# A minibinder interface with a bacterial DUF4258 domain-containing protein

A phenylalanine, flanked by two others along one β-strand, marked the binding site on the target, a bacterial DUF4258 domain-containing protein. The starting design was a 74-residue minibinder. All structures and outcomes described here were computed rather than measured, and rest on assessments of the predicted interface.

Target sequence: MSKIGVHPRVARRHPEVTPEDVAAAMRGMISYRQRPTGEWLAVGLDGRGRLIELVYQYDEEDDFFFVFHGMTPPSGKTLRELGLER

Starting binder sequence: QMTFKEEMKIAKKNKGAFAYLPVNLEYNPAELLARILAMLLRAIRNGFSPEQVRLYARIAIRVLRRVIRELRQQ

Structure prediction before any mutation:
């Protein structure tokens, strides 16, 4: 069983995205890529059918996802970076 | 400006400040496709912008390709 840790700033900055919504979006992962700086950018579908933009770091040793950012809807920059928009 | 390595060091030291959720990341691309198609249909029916409709369509295509890939591996 994997572990997800959601940084408290996610809900503070984007109160429409709860830690539970982040976990749902991680289960509904659509697209992801690792940035050159090492963090992951992703978009997932949450339990309510919303597209959630995520930025996370993965610790393979502990099987732990550190989620630093989550918002909905995804930004246009995120959608282009992931090849979901032109 | 903080490097990826520095950011992870801080996160590991401050793990308790994160909201923790154990999660089963079970994956079913066919189920995800069905959900995306439902959202696409809703977008069409509710008159979402052509841009939004195309977004859901593009996502559906990407997820469908995963379903096809998985079937070929069976």
């Amino acid at each position: 069983m994997s572990k997800i840790g959601v940084h408290p700033r996610v809900a503070r900055r984007h109160p429409e995205v709860t830690p539970e919504d982040v976990a749902a979006a991680m289960r509904g992962m659509i697209s992801y890529r690792q940035r050159p700086t090492g963090e992951w950018l992703a978009v997932g579908l949450d339990g309510r059918g919303r597209l959630i933009e995520l930025v996370y770091q993965y610790d393979e040793e502990d099987d732990f996802f550190f989620v630093f950012h989550g918002m909905t809807p995804p930004s246009g920059k995120t959608l282009r970076e992931l090849g979901l928009e032109r | 400006q903080m490097t990826f390595k520095e950011e992870m060091k801080i996160a590991k030291k401050n793990k308790g400040a994160f909201a923790y959720l154990p999660v089963n990341l079970e994956y079913n691309p066919a189920e995800l496709l069905a959900r995306i198609l439902a959202m696409l249909l809703r977008a069409i029916r509710n008159g979402f912008s052509p841009e939004q409709v195309r977004l859901y369509a593009r996502i559906a295509i990407r997820v469908l390709r995963r379903v096809i890939r998985e079937l070929r591996q069976q």

The binder's first helix and loop residue Phe18 covered that central aromatic residue, target Phe66, and the helix also reached target Phe64 and Phe68. A short binder strand paired with the target backbone from Ser2 to Val6. The second and third helices lay over target Ile30, Leu45, Leu51 and Leu84. Each variant introduced script-chosen substitutions into the current lead, the best binder design up to that point, and was compared with it.

## The aromatic face and the second helix

When Glu7 to Arg, Phe18 to Arg and Arg35 to Met were modeled together, the complex was greatly destabilized. The variant could not be placed reliably on the target, so its contacts offered no explanation. Binder Phe18 had rested against target Gly5, Val6, His7, Phe66 and Phe68, a surface probably ill suited to a charge, but the other substitutions may also have contributed.

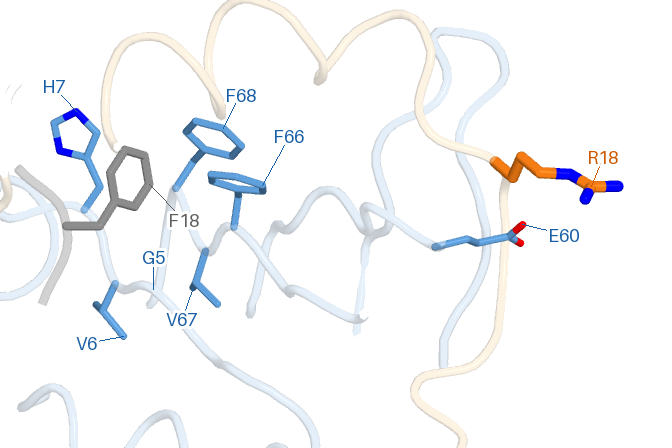
Phe18 to Arg, laid onto the earlier pose near target His7, Phe66 and Phe68, with the old side chain gray, the new one orange and target residues blue. Throughout, dashed lines are the polar contacts of just the one model drawn; the text goes by what most predictions agree on, which may be fewer bonds.

The predicted consequence of Glu7 to Ile with Leu32 to Gln was much weaker binding. Binder Ile7 still met target Phe68, whereas Gln32 only grazed the surface where leucine had fitted against target Gly28 and Leu45. A polar amide plausibly covered this patch poorly, although the lost charge at position 7 could also have mattered.

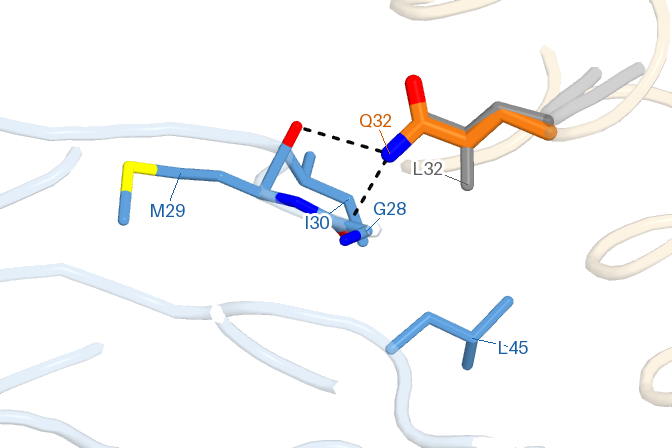
Leu32 to Gln beside target Gly28, Met29 and Leu45.

## The paired strand, its flanks and the third helix

Benchmarked against the current lead, the variant with Ala19 to Met and Leu21 to Val ranked about equally for predicted binding. Both strand positions kept their backbone hydrogen bonds, to target Val6 and Ile4 respectively, while Val21 touched target Ala23 in place of Glu20. Pairing through the main chain may explain this tolerance.

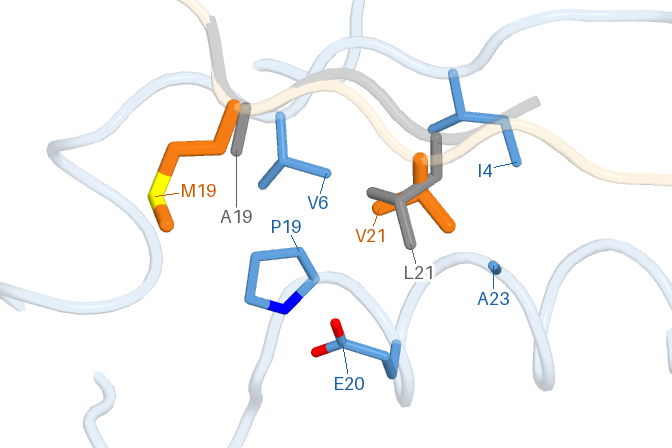
Leu21 to Val and Ala19 to Met near target Ile4, Val6 and Pro19.

With Leu25 to Tyr and Arg62 to Met, computed binding stayed roughly level. The tyrosine gave up most of the loop's contact with target Ser2, Met26, Arg27 and Phe65. The methionine lost hydrogen bonds to target Ser31, Leu82 and Gly83 but reached target Ile30, a nonpolar contact that perhaps compensated.

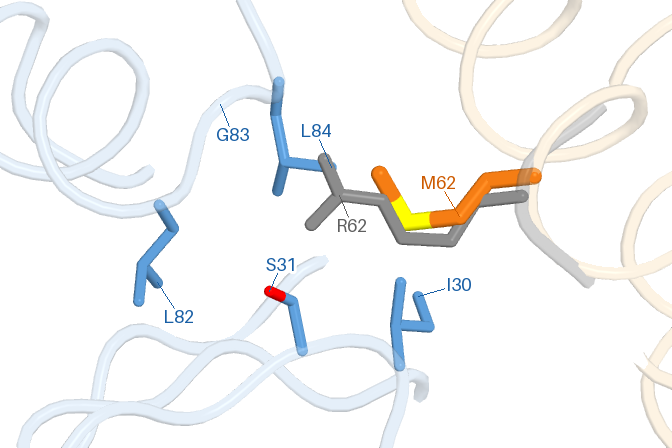
Arg62 to Met among target Ile30, Ser31 and Leu84.

Lys15 to Pro with Ala17 to Leu seemed neutral for modeled binding. At the end of the first helix, proline gave up the lysine's salt bridge to target Asp62 and its packing against target Phe64 and Phe66. Binder position 17 still only brushed target Pro8. The contacts did not clearly show why these losses were tolerated.

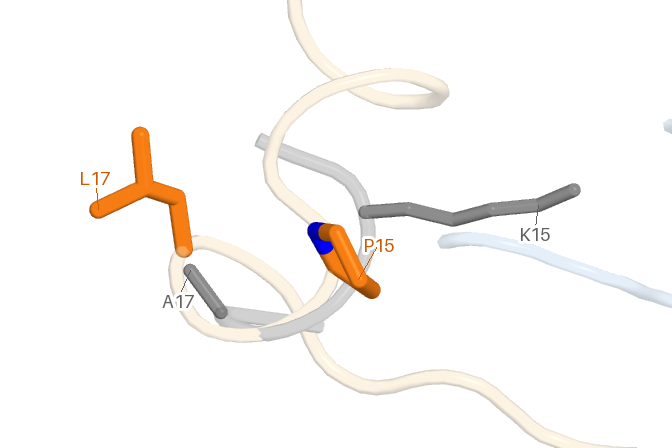
Lys15 to Pro and Ala17 to Leu, with the old binder laid onto the new pose.

Modeling Leu21 to Asp, Ile36 to Met and Arg58 to Tyr left the complex strongly destabilized. Binder Met36 and Tyr58 stayed against target Leu45 and Leu84, respectively, but the strand pairing slipped: binder Phe18 and Tyr20 took over the backbone bonds of positions 19 and 21. A carboxylate where leucine had met target Pro19 and the acidic Glu20 was the likeliest cause.

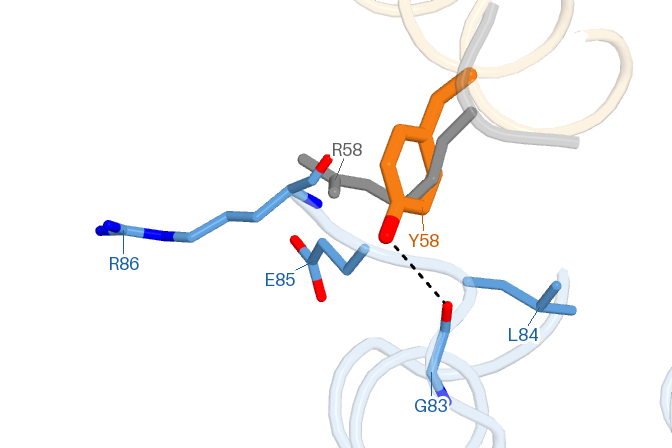
Arg58 to Tyr beside target Gly83, Leu84 and Arg86.

The computed result of Ala17 to Leu with Arg58 to Asp was essentially preserved binding. Binder Leu17 remained peripheral, and Asp58 lost the arginine's packing and hydrogen bond with target Leu84, suggesting that these were dispensable. The starting design remained the current lead.

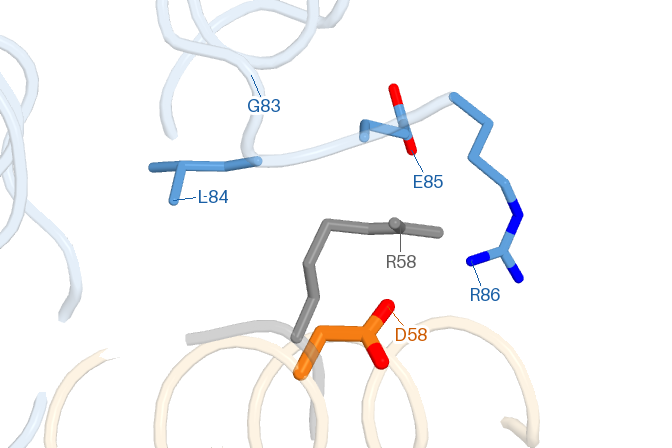
Arg58 to Asp near target Leu84, Glu85 and Arg86.

Set against the current lead, the variant carrying Ala19 to His and Tyr20 to Arg ranked higher for predicted binding. Binder His19 kept the backbone bond to target Val6 and the contact with target Pro19, while Arg20 retained target Phe64 but left Lys3. Nearby, binder Leu21 gained contact with target Ile4 and Ala23, and binder Val23 with target Lys3. The strand may have settled more closely, though neither substitution could be credited alone. Both were carried forward in the new lead.

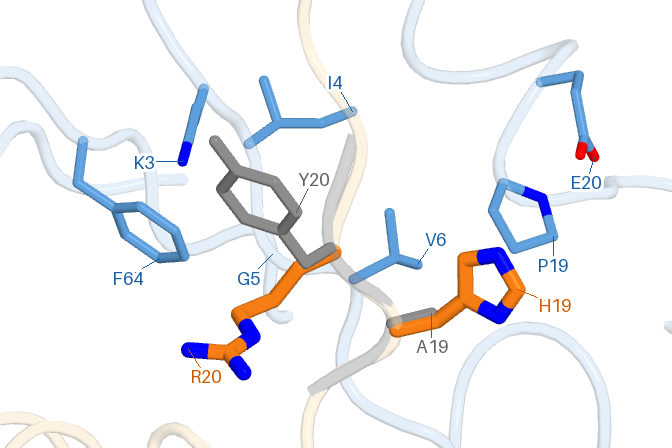
Ala19 to His and Tyr20 to Arg near target Lys3, Val6, Pro19 and Phe64.

With Glu7 to Ala and Leu25 to Tyr, predicted binding fell sharply. In the current lead, Glu7 formed a salt bridge with target Arg9 and lay against target Phe68, and alanine did neither. Binder Tyr25 lost target Phe65, and binder Val23 came unpaired from target Ser2. Because Tyr25 had been tolerated earlier, albeit in another background, suspicion fell mainly on the missing glutamate.

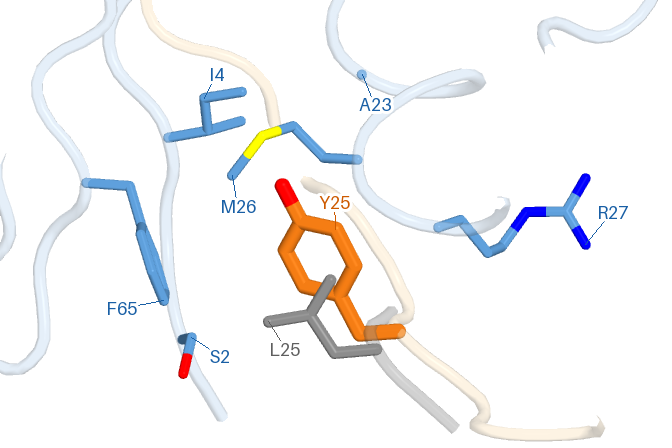
Leu25 to Tyr beside target Met26, Arg27 and Phe65.

Val23 to Phe with Arg58 to Asp appeared to hurt modeled binding. Binder Phe23 kept its backbone bond and reached target Met26 and Phe65, but binder Leu21, Pro22 and Leu25 each lost some contact. Asp58 again disengaged from the target, a change tolerated before, so the bulky ring may have displaced its neighbors.

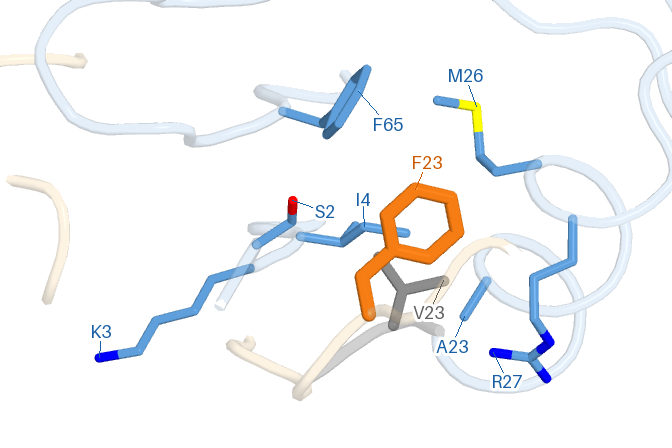
Val23 to Phe among target Ile4, Met26, Arg27 and Phe65.

When Phe18 to Tyr, Pro22 to Glu and Asn28 to Tyr were modeled, the stability of the complex was largely unaffected. Binder Tyr18 kept the original ring's partners except target Phe68, Glu22 still touched target Met1, and position 28 made no lasting contact. A second kind of aromatic ring therefore seemed acceptable at position 18.

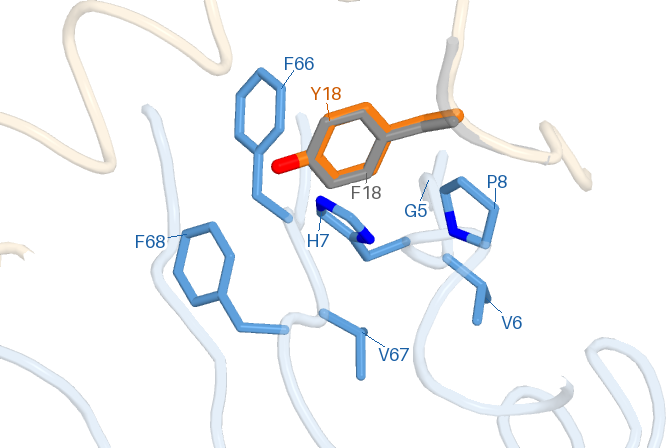
Phe18 to Tyr near target Gly5, His7, Phe66 and Phe68.

Lys15 to Arg with Arg58 to Tyr had little consequence for predicted binding. Binder Arg15 preserved the salt bridge to target Asp62 and the contact with target Phe64 and Phe66, as expected of another long cationic side chain. Binder Tyr58 stayed against target Leu84, moving its hydrogen bond to the backbone of target Gly83.

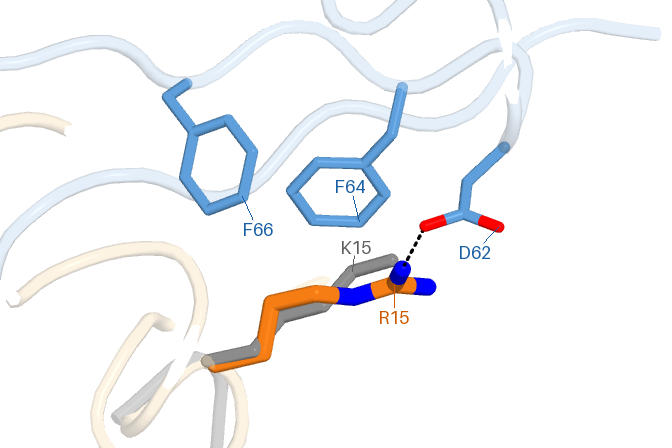
Lys15 to Arg beside target Asp62, Phe64 and Phe66.

Compared with the current lead, the variant combining Ala17 to Arg, Pro22 to Glu and Ile59 to Val ranked higher for computed binding. Binder Arg17 only skimmed target Pro8, and Glu22 remained on target Met1. The smaller Val59 kept target Ile30 and Leu51 and added Leu84, while binder Val63 reached target Ile30. New hydrogen bonds joined binder Tyr56 to target Gly49 and binder Asn24 to target Arg27. Removing a methyl group may have let the third helix sit closer, but no variant isolated that effect. All three substitutions passed into the new lead.

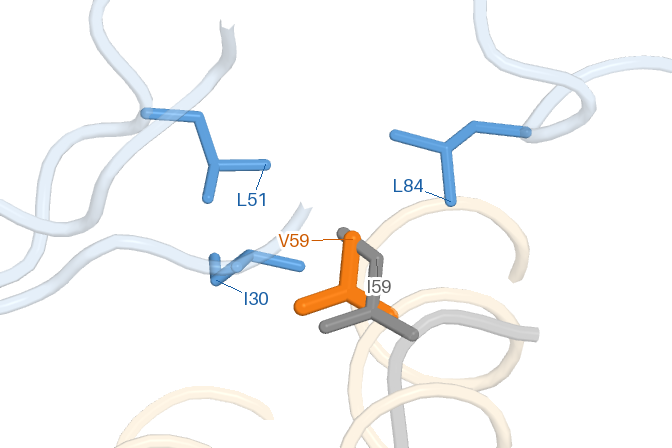
Ile59 to Val among target Ile30, Leu51 and Leu84.

## The first two helices and the loop over Phe66

With Lys15 to Ala and Phe18 to Ala, predicted binding went down. Binder Ala15 lost the salt bridge to target Asp62, and Ala18 touched only target Gly5. The bridge from binder Glu7 to target Arg9 also disappeared. Since proline had been tolerated at position 15, loss of the ring was the more probable cause.

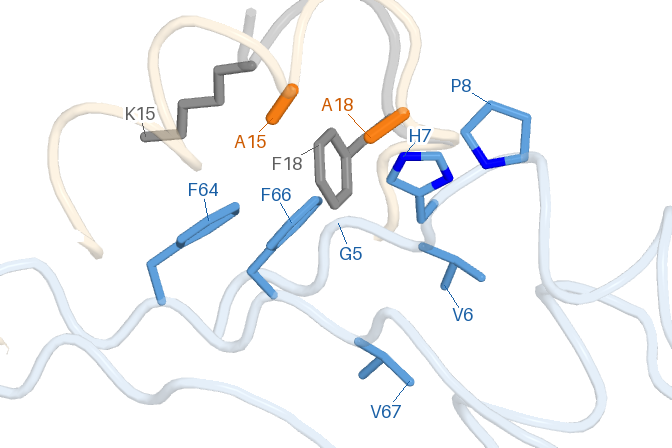
Phe18 to Ala and Lys15 to Ala near target Gly5, His7, Phe64 and Phe66.

Lys15 to Tyr with Leu32 to Ile seemed to impair modeled binding. The tyrosine lay on target Phe64 and Phe66 but could not form a salt bridge with target Asp62. The isoleucine, which branches closer to the backbone than leucine, no longer reached target Leu45. Either loss might have contributed.

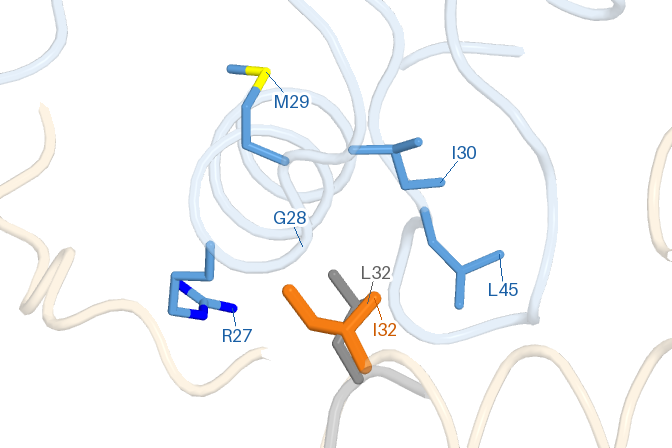
Leu32 to Ile beside target Gly28, Ile30 and Leu45.

Modeling Phe4 to Pro with Ile36 to Ala left the complex about as stable as before. Binder Pro4 lost target Phe68 but touched target Thr37 and Glu39, and its backbone formed a hydrogen bond with target Gln57. Proline is often accommodated near the start of a helix. Binder Ala36 withdrew from target Ile30 without evident net cost.

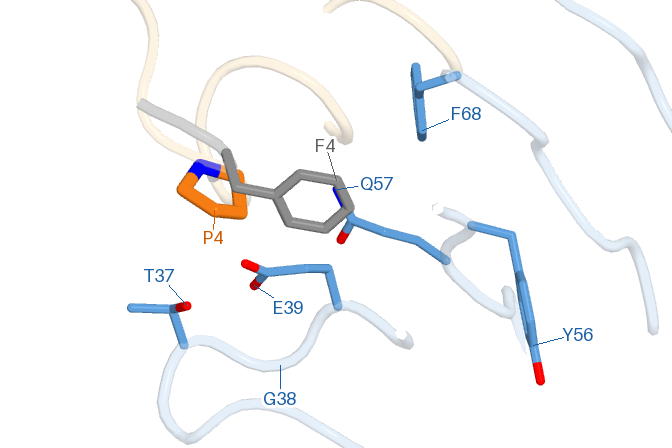
Phe4 to Pro near target Thr37, Glu39, Gln57 and Phe68.

The predicted consequence of Phe18 to Asp with Tyr27 to Asp was weakened binding. Neither aspartate held a persistent contact with the target, and the first helix lost some packing. Binder Tyr27 had only brushed target Arg27, so replacing the well-packed ring at position 18 with a short, charged group was the likelier explanation.

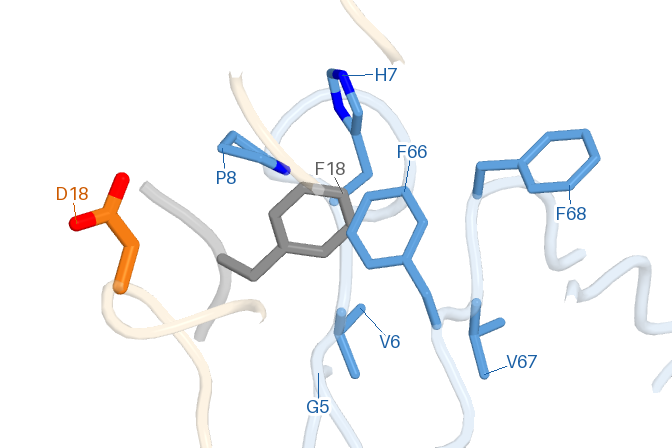
Phe18 to Asp near target Val6, His7, Phe66 and Phe68.

Benchmarked against the current lead, the variant with Phe4 to Trp and Arg35 to Val ranked lower for predicted binding. Binder Trp4 kept the earlier contacts and added a hydrogen bond to target Glu39. Binder Val35 still touched target Leu45 but lost the hydrogen bond to the backbone of target Asp46, and binder Ile36 and Val63 left target Ile30. The arginine may have helped position these helices, although a cost from the larger ring could not be excluded.

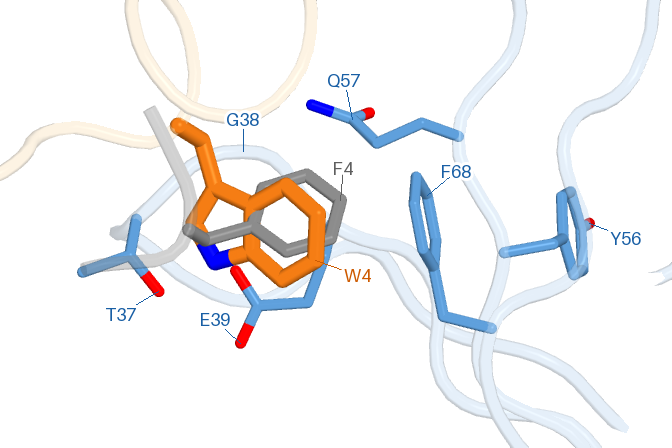
Phe4 to Trp beside target Glu39, Gln57 and Phe68.

With Lys12 to Asn and Lys15 to Val, computed binding declined. The shorter Asn12 no longer reached target Phe66, while Val15 kept its aromatic partners but lost the bridge to target Asp62. Binder Ala11 also left target Phe68. Because the Pro15 variant had managed without that bridge, thinner coverage of the aromatic face may have contributed.

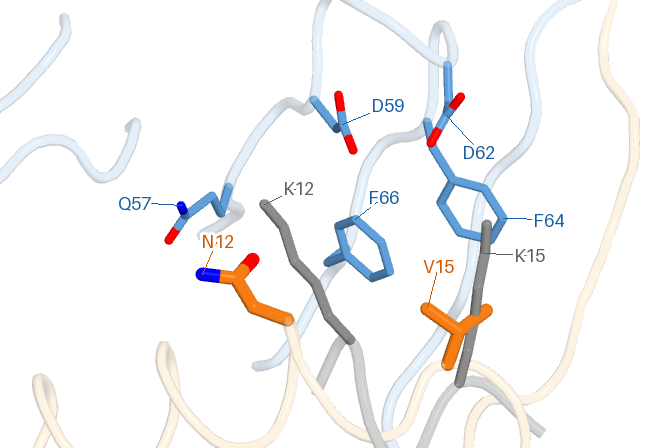
Lys15 to Val and Lys12 to Asn near target Asp62, Phe64 and Phe66.

## The interface as a whole

The best design overall carried Ala17 to Arg, Ala19 to His, Tyr20 to Arg, Pro22 to Glu and Ile59 to Val. It ranked far above the starting design for predicted binding, and its interface was modeled with confidence.

Final binder sequence: QMTFKEEMKIAKKNKGRFHRLEVNLEYNPAELLARILAMLLRAIRNGFSPEQVRLYARVAIRVLRRVIRELRQQ

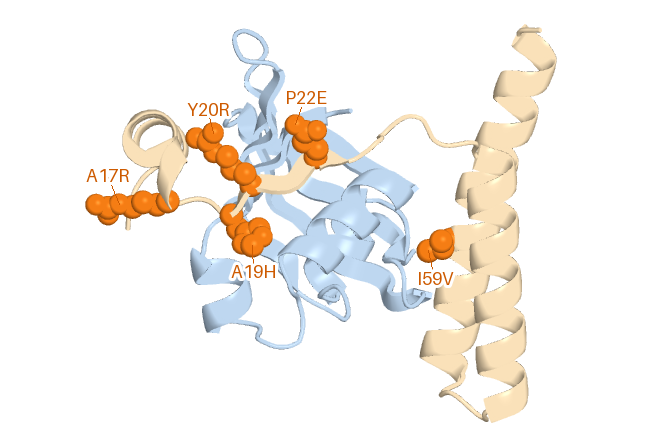
The final complex, with the target pale blue, the binder pale orange and side chains that differ from the start shown as orange spheres.

On the target's aromatic face, the predictions favored Phe or Tyr at binder position 18, and every variant with Ala, Asp or Arg there fared worse. They also favored binder Glu7 opposite target Arg9, and long cationic side chains at binder positions 12 and 15 near target Phe66 and Asp62, although the Pro15 variant was an exception.

Along the target's exposed strand, they favored backbone pairing through binder positions 19, 21 and 23, with Leu or Val at 21, a compact Val at 23, and His19 together with Arg20. On the nonpolar surface around target Ile30, Leu45 and Leu51, they favored binder Leu32, a hydrogen-bonding Arg35, and Val59, which arrived with Arg17 and Glu22. Binder positions 4, 17, 36, 58 and 62 each tolerated a substantial change.

Because substitutions were always tested in groups, these preferences remained inferences. Taken together, the predictions argued against removing the ring at binder position 18 or the acid at 7, placing an acid at 21 or a bulky ring at 23, and exchanging Leu32 for a polar or β-branched residue.